The target is large ribosomal subunit protein uL29 from Planctomycetota, possibly just one domain of it. The site is a mostly helical surface, rich in arginine, that includes a patch of hydrophobic side chains.

Target sequence: MKAAEAHKMTDEEITVELRRLSRRLFDLRTQAVTEKIEDVSQFSKIRRDIARLKTERRARQLREARA

Starting binder, an antibody Fv: VH: EVQLVQSGAEVKKPGSSVKVSCKASGYIFTDDEMHWVRQAPGQGLEWIGYIMPEIGLTKYAQKFQGRVTLTSDKSTSTAYMELSSLRSEDTAVYYCARLDGRSYSMDVWGQGTTVTVSS VL: DIQMTQSPSSLSASVGDRVTITCRASEHVDDLLSWYQQKPGKVPKLLIYNADKLEEGVPSRFSGSGSGTDFTLTISSLQPEDVATYYCQHRYNDPFTFGQGTRLEIK

In silico complex, binder last:
Amino acid sequence: MKAAEAHKMTDEEITVELRRLSRRLFDLRTQAVTEKIEDVSQFSKIRRDIARLKTERRARQLREARA
Amino acid sequence: EVQLVQSGAEVKKPGSSVKVSCKASGYIFTDDEMHWVRQAPGQGLEWIGYIMPEIGLTKYAQKFQGRVTLTSDKSTSTAYMELSSLRSEDTAVYYCARLDGRSYSMDVWGQGTTVTVSS
Amino acid sequence: DIQMTQSPSSLSASVGDRVTITCRASEHVDDLLSWYQQKPGKVPKLLIYNADKLEEGVPSRFSGSGSGTDFTLTISSLQPEDVATYYCQHRYNDPFTFGQGTRLEIK
């Protein structure tokens, strides 16, 4: 997920997507413990996508505090 | 205020183990990862590994695999690093640092714990 | 593992100078690069995240740029309190390796 993609999302879409990605991360952790996942790129990608959305949400919160 | 307070300095003999604590306050401990970084005297920063307290996942740099164990206690908001089979080259300052999910960076660092390994 | 190489390893500059420090990743890391400042005797402090985002409370004379493999930290007008060692770090995948550091001194 690129910064431009996150910029276009509504506040509600960001909230929903963060919940979805957090659930995916938890599920992948369960797979890594029980089934031994060799491709860690999914795990890293989800962590990066969560971070991108949290960055955008914080930027919006700071803009709102200034208004 | 977010704070990470580490346990005090340690002097150890080669072959022994050390366990450093890092008590977190001012944020929800399980929301963020806890990373560990060391710095030998006059040297740069070296990443050791992390723990995700919410799900119990740990990852270690290959160099430390087999000698380091990262744990946490949610009830006390405390992370621990144990390093075994200590050698003189393990002499360093050991830091805990929170990886903030928003910046995806180590935005808060503990004060550091000096571990000296000498014969 | 992704290796991070900083240039230069050390430099001296005068107050008021424009200072640039570079960081090169051995593999593509998108914009997932942070810069840290460590003043003598102090713990590291986050300056820049996601290559060009200024952390709250950091002076505006600091800026970052780059993406992919080549990144730059710039101090537009060097101040005496900027004496420190500067580190880059990627957070693209595990392990989250640091650059070797750049020591900045005042002439």

All structures and binding effects here are computed, and none has been measured in an experiment. Binder residues carry H: for the heavy chain or L: for the light chain, numbered sequentially along each; unprefixed residues belong to the target.

At the start, H:Glu33 and L:Asp94 form salt bridges with Arg47, while H:Tyr50 lies against it and hydrogen-bonds to it. L:Leu32 and L:Tyr92 meet Arg48, L:Asp31 pairs with Arg52, and CDR-H2 covers Leu25, Phe26 and Phe43. Each variant is made from and compared with the template, the best design so far.

What does H:L99Q do in CDR-H3?

Result: It is expected to hurt. H:Leu99 only grazes Arg47, so direct contact hardly explains the loss, and the variant cannot be placed reliably on the target. The leucine may instead support the loop's shape.

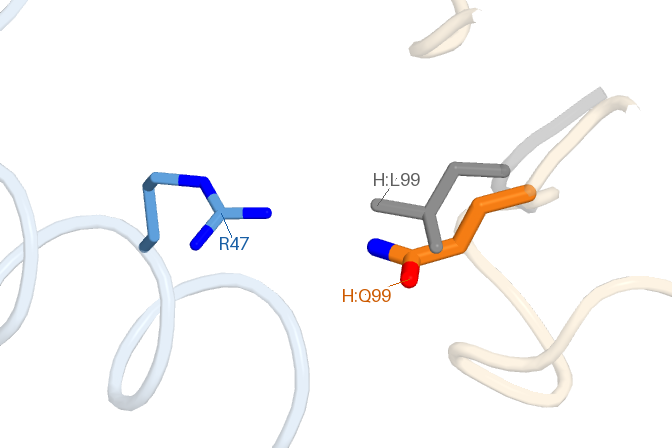
H:L99Q is shown near Arg47, with the old side chain gray, the new one orange and the target blue. Throughout, dashed lines are the polar contacts of just the one model drawn; the description keeps to bonds found in a majority of the models.

How does H:L99F + H:R102D + H:Y104V, all in CDR-H3, fare?

Result: The set is predicted to destabilize the complex. In the template, H:Arg102 touches Arg58 and makes a backbone hydrogen bond with Thr55, while H:Tyr104 spans Arg47, Arg48 and Ala51. Valine would offer less surface than that ring, but the new pose is uncertain and no edit is isolated.

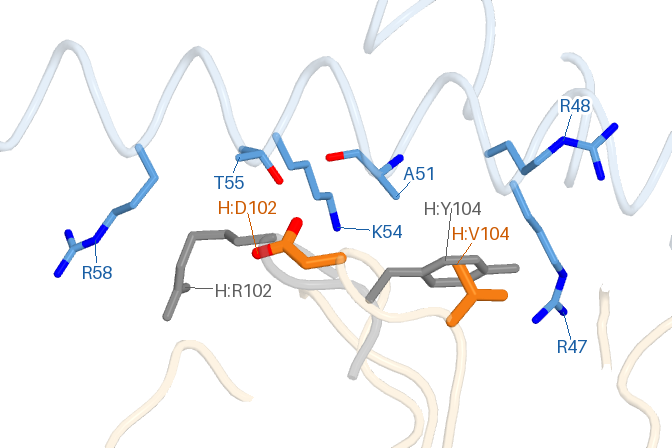
H:R102D and H:Y104V appear with Arg47, Arg48, Ala51, Thr55 and Arg58.

What follows from H:M52I + L:D94Y?

Result: This pair is expected to hurt. H:Met52 in CDR-H2 rests on Leu25, and L:Asp94 in CDR-L3 pairs with Arg47. Tyrosine cannot supply that salt bridge, a plausible cost, though without a dependable pose the isoleucine cannot be ruled out.

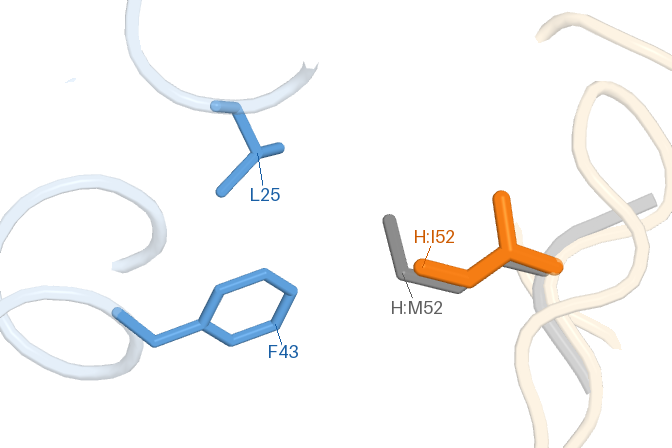
H:M52I is overlaid on the template's pose beside Leu25 and Phe43.

What is the effect of H:Y104G + L:E56I + L:N93L?

Result: Predicted stability is about the same, and the template stays. Glycine gives up the contacts of H:Tyr104, and L:Ile56 in CDR-L2 loses a faint touch on Leu62. In CDR-L3, L:Leu93 meets Arg29 and Gln31, whereas asparagine skimmed Ser44. The binder sits differently, so this does not show that the tyrosine is dispensable in the original pose.

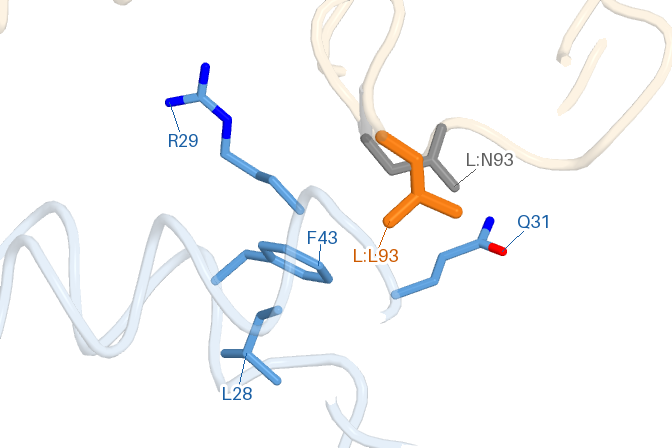
L:N93L is shown with Leu28, Arg29, Gln31 and Phe43, the old binder overlaid on the new pose.

How does the complex respond to L:Y92D in CDR-L3?

Result: Destabilization is predicted, with no clear binding pose. L:Tyr92 lies along Arg48 and makes a backbone hydrogen bond with it. An acid might seem a natural partner for arginine, but here the broad ring is probably worth more than the charge.

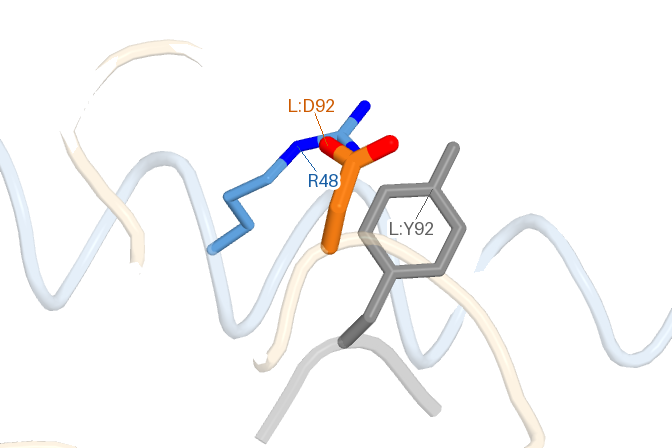
L:Y92D is drawn beside Arg48.

What about H:R102N + H:Y104V?

Result: Together they are expected to hurt. Asparagine removes a positive charge near Arg58, but both edits shorten side chains that lie against the target, and the new contacts are unresolved. Both variants with H:Val104 lose ground, which casts suspicion on it without isolating it.

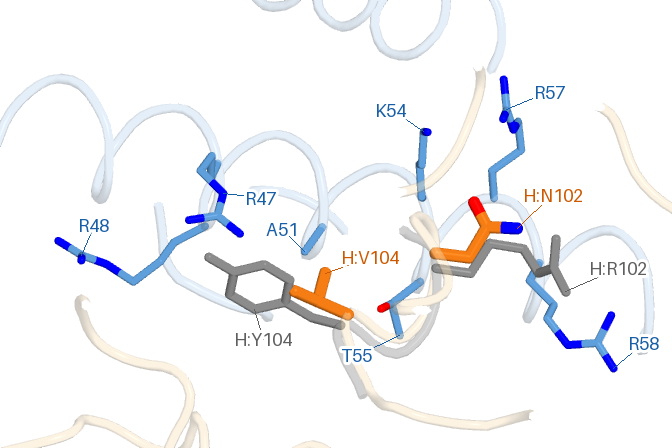
H:R102N and H:Y104V are overlaid on the template's pose near Arg47, Arg48, Ala51, Thr55 and Arg58.

Where does H:I55T + L:L32F lead?

Result: The pair is predicted to stabilize the complex, and this variant becomes the template. In CDR-H2, H:Thr55 keeps isoleucine's contact with Phe26 but loses Arg29. In CDR-L1, L:Phe32 reaches Arg52 as well as the Arg48 that leucine touched, and elsewhere H:Met52 gains Arg47. A flat ring against two arginines is a plausible source of the gain, though neither edit is tested alone.

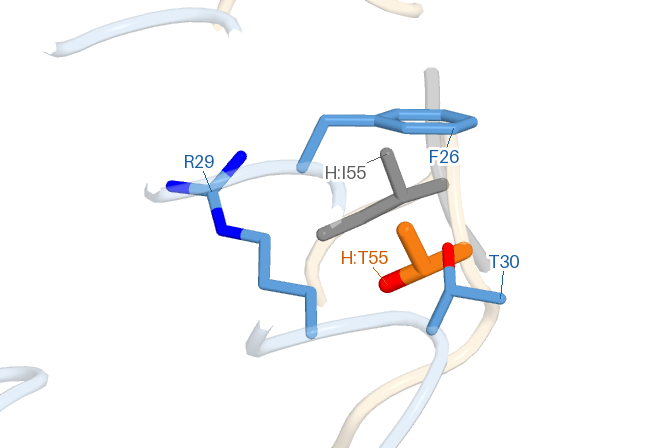
H:I55T appears with Phe26, Arg29 and Thr30.

What happens with H:R102P in CDR-H3?

Result: It is expected to help greatly and is carried forward. Proline keeps the backbone hydrogen bond with Thr55 and the contact with Arg58, and adds Lys54. The old arginine's like charge beside Arg58 is gone, and H:Asp100 now forms a salt bridge with that target residue. Trading repulsion for attraction probably matters, and proline may also stiffen the loop.

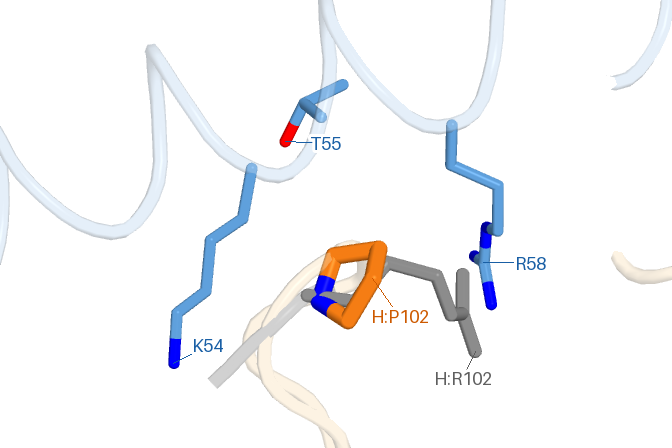
H:R102P is shown among Lys54, Thr55 and Arg58.

What does L:F96W do in CDR-L3?

Result: Little change in binding is predicted, so it is not adopted. Either ring only brushes Arg47. L:Asn93 gains a hydrogen bond to Arg48, with no evident net benefit.

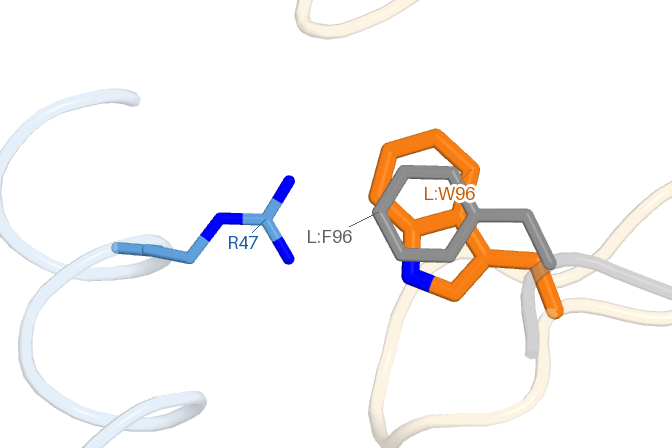
L:F96W is drawn near Arg47.

How does H:T55S compare with the template?

Result: The two are expected to bind about equally, and threonine stays. Serine lacks threonine's methyl group and exchanges contact with Phe26 for a hydrogen bond to Arg29, apparently an even trade.

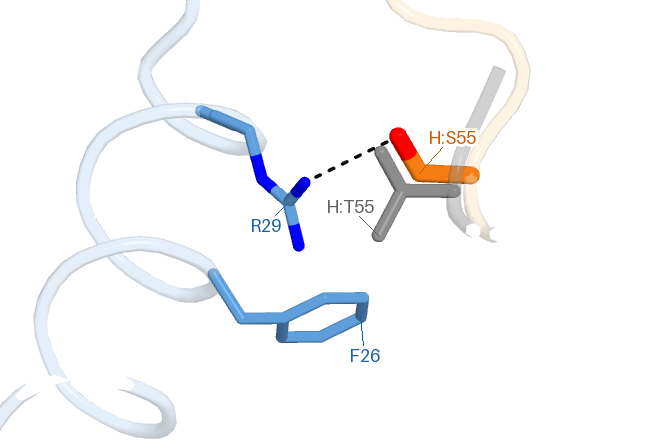
H:T55S appears beside Phe26 and Arg29.

What comes of H:M106F in CDR-H3?

Result: The edit is predicted to be neutral and is left behind. Neither side chain has a lasting contact with the target, which likely explains the indifference.

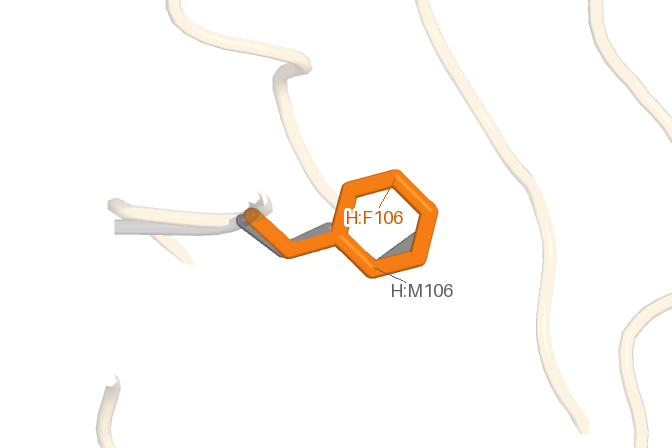
H:M106F is shown with no target residue close enough to draw.

How does the framework edit L:Y49W fare?

Result: It is expected neither to help nor to hurt, and the template stands. Tyrosine just reaches Arg58, while the larger tryptophan settles against Thr55. A new contact need not bring a gain.

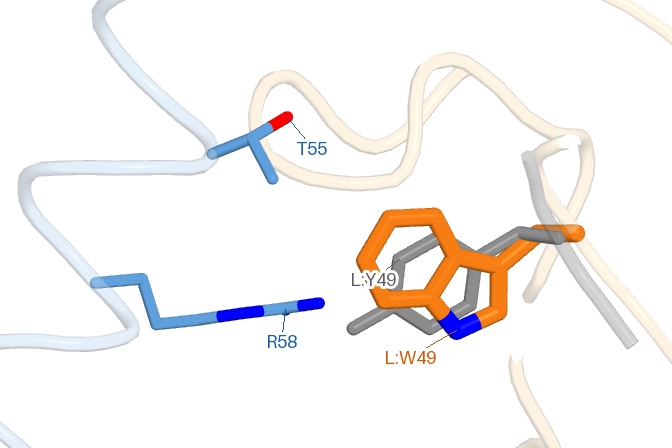
L:Y49W is drawn with Thr55 and Arg58.

What follows from H:Y104Q + L:D31E + L:F96S?

Result: These edits are predicted to destabilize the complex. H:Gln104 still touches Arg47 and Ala51, and L:Glu31 in CDR-L1 still pairs with Arg52, while L:Ser96 loses a marginal contact with Arg47. The larger changes involve unedited residues: Arg47 loses its salt bridge with H:Glu33 and its packing with H:Tyr50, and the positive L:Arg91 now presses against it. Removing two aromatic rings may let this pocket rearrange, though no single edit can be blamed.

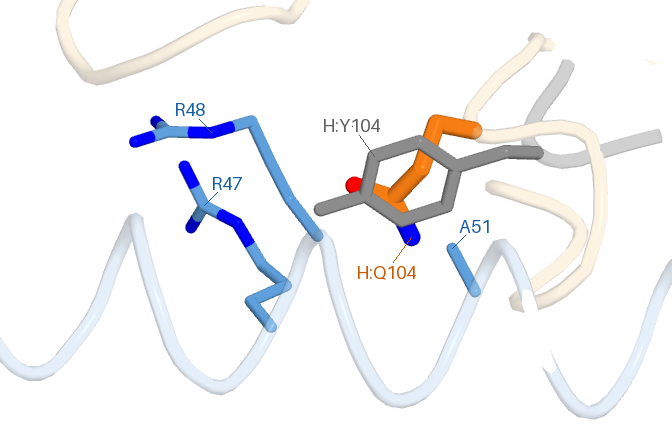
H:Y104Q appears with Arg47, Arg48 and Ala51.

What is the effect of H:L99P + H:G101A in CDR-H3?

Result: The pair is expected to hurt badly. Proline loses leucine's slight touch on Arg47, and alanine rests on Lys54, where glycine skimmed Ala51 and Lys54. H:Tyr50 again stops packing against Arg47, while H:Glu33 and H:Met52 pick up Arg29 and H:Glu54 meets Phe26. Both edits restrict the backbone, so a reshaped loop may be shifting the interface.

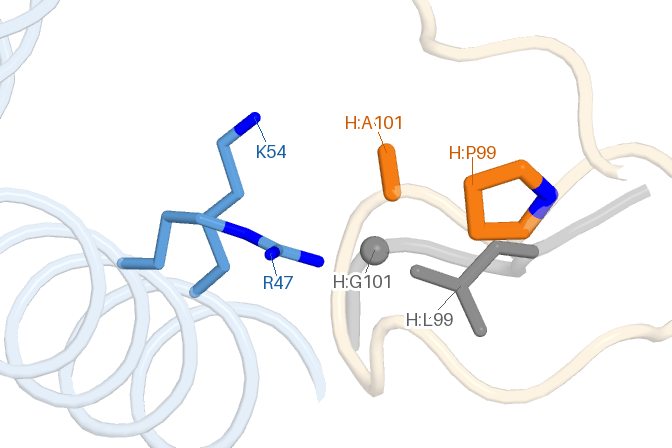
H:G101A and H:L99P are shown with Arg47 and Lys54.

How does the complex respond to H:H35D + H:T55D?

Result: Strong destabilization is predicted, and no trustworthy pose emerges. H:His35 in CDR-H1 sits at the fringe of Arg47, and H:Thr55 lies on Phe26. A charge beside that hydrophobic ring, or one partly buried near the Arg47 pocket, could be costly even on a basic target.

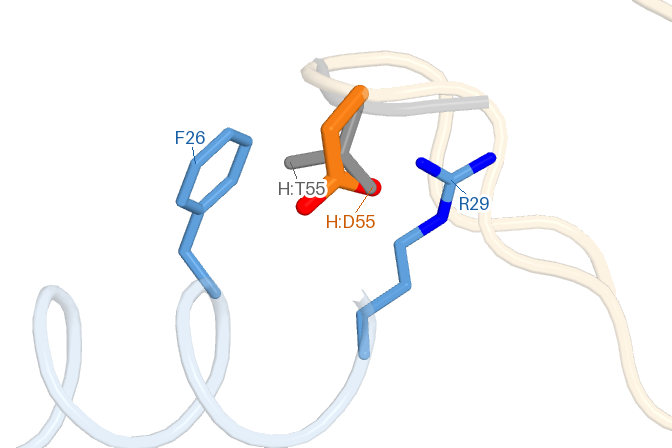
H:T55D is overlaid on the template's pose beside Phe26 and Arg29.

Where does H:L99W + H:D100V + L:D30L lead?

Result: This combination is expected to hurt severely. It removes the acids that pair with Arg58 (H:Asp100) and Lys2 (L:Asp30, in CDR-L1), and adds bulk where H:Leu99 grazes Arg47. Lost salt bridges and crowding are both plausible causes, but the variant's placement is too uncertain to tell.

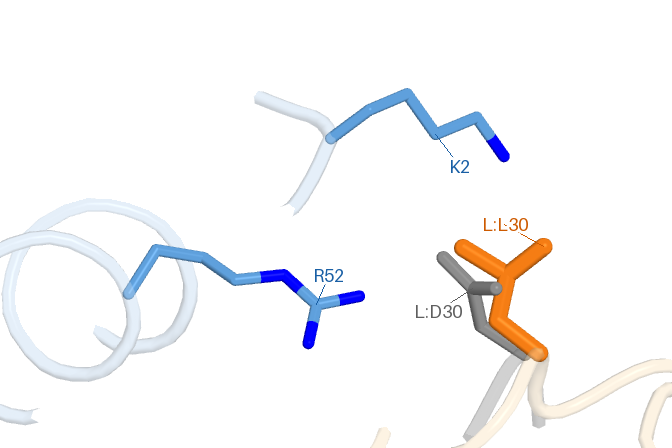
L:D30L is overlaid on the template's pose near Lys2 and Arg52.

What happens with H:Y104L + L:Y92R + L:N93W?

Result: The edits are predicted to destabilize the complex greatly, leaving its geometry in doubt. They remove the rings of H:Tyr104, on Arg47 and Ala51, and L:Tyr92, on Arg48. The new arginine may repel Arg48, and tryptophan may not fit where L:Asn93 lightly touches Ser44 and Arg48.

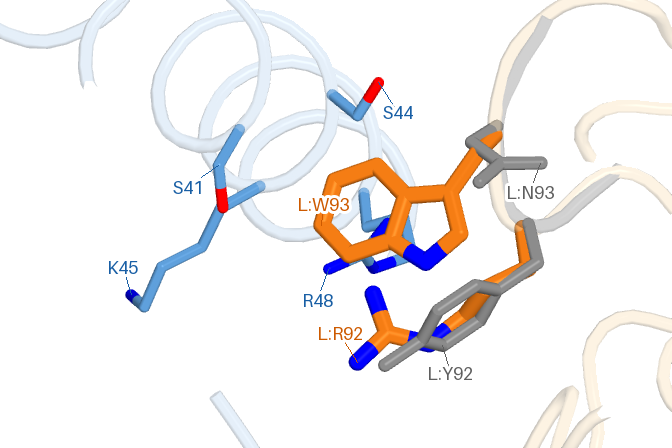
L:Y92R and L:N93W are overlaid on the template's pose with Ser41, Ser44, Lys45 and Arg48.

What does H:T55I + L:R91S + L:F96W do?

Result: It is expected to help, and the variant becomes the template. The restored H:Ile55 keeps Phe26 and adds Leu25 and a backbone hydrogen bond with Arg29. In CDR-L3, L:Ser91 and L:Trp96 only graze Arg48 and Arg47 respectively, as their predecessors did, while L:Asp94 gains a backbone hydrogen bond with Ser44. Fuller hydrophobic cover and less positive charge may both contribute. L:F96W is neutral alone, and the credit here cannot be divided.

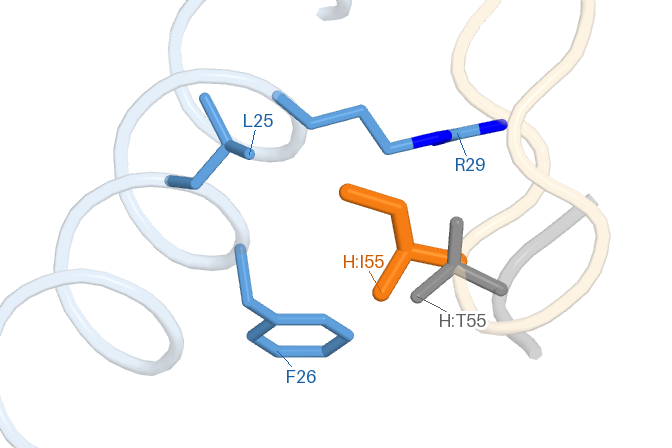
H:T55I appears with Leu25, Phe26 and Arg29.

The best design overall carries H:R102P + L:L32F + L:R91S + L:F96W. It is predicted to bind far better than the start, with a confidently modelled interface.

Its sequence: VH: EVQLVQSGAEVKKPGSSVKVSCKASGYIFTDDEMHWVRQAPGQGLEWIGYIMPEIGLTKYAQKFQGRVTLTSDKSTSTAYMELSSLRSEDTAVYYCARLDGPSYSMDVWGQGTTVTVSS VL: DIQMTQSPSSLSASVGDRVTITCRASEHVDDFLSWYQQKPGKVPKLLIYNADKLEEGVPSRFSGSGSGTDFTLTISSLQPEDVATYYCQHSYNDPWTFGQGTRLEIK

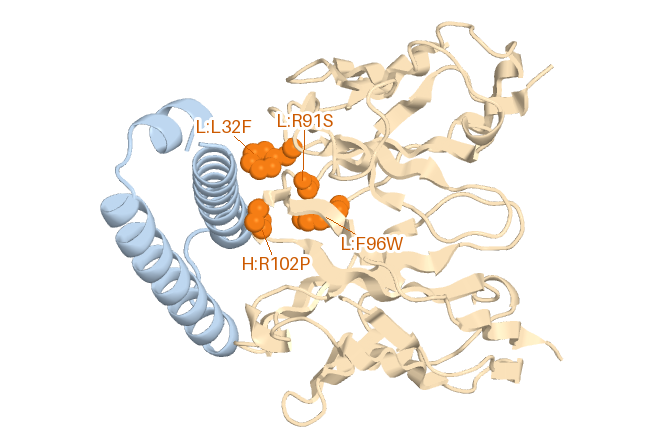
The whole final complex is shown with the target pale blue, the binder pale orange and the side chains that differ from the start as orange spheres.

The predictions favor a binder that meets this target's basic side chains with well-placed acids and flat rings. Arg47 takes acids at H:33 and L:94 and tyrosines at H:50 and H:104. Arg48 takes aromatic rings at L:92 and L:32, the latter also reaching Arg52. Acids at L:30, L:31 and H:100 pair with Lys2, Arg52 and Arg58 respectively. The clearest single gain comes from proline in place of arginine at H:102, next to Lys54 and Arg58. The patch of Leu25, Phe26 and Phe43 is covered by hydrophobic H:Met52, H:Ile55 and H:Leu57, although small neutral side chains also appear tolerated at H:55.

The predictions argue against replacing H:Leu99, disturbing the residues around Arg47, giving up salt bridges or setting positive charges beside the target's arginines. They also discourage adding acids merely because the target is basic: every variant that introduces an aspartate is expected to bind less well, though only L:Y92D tests this alone.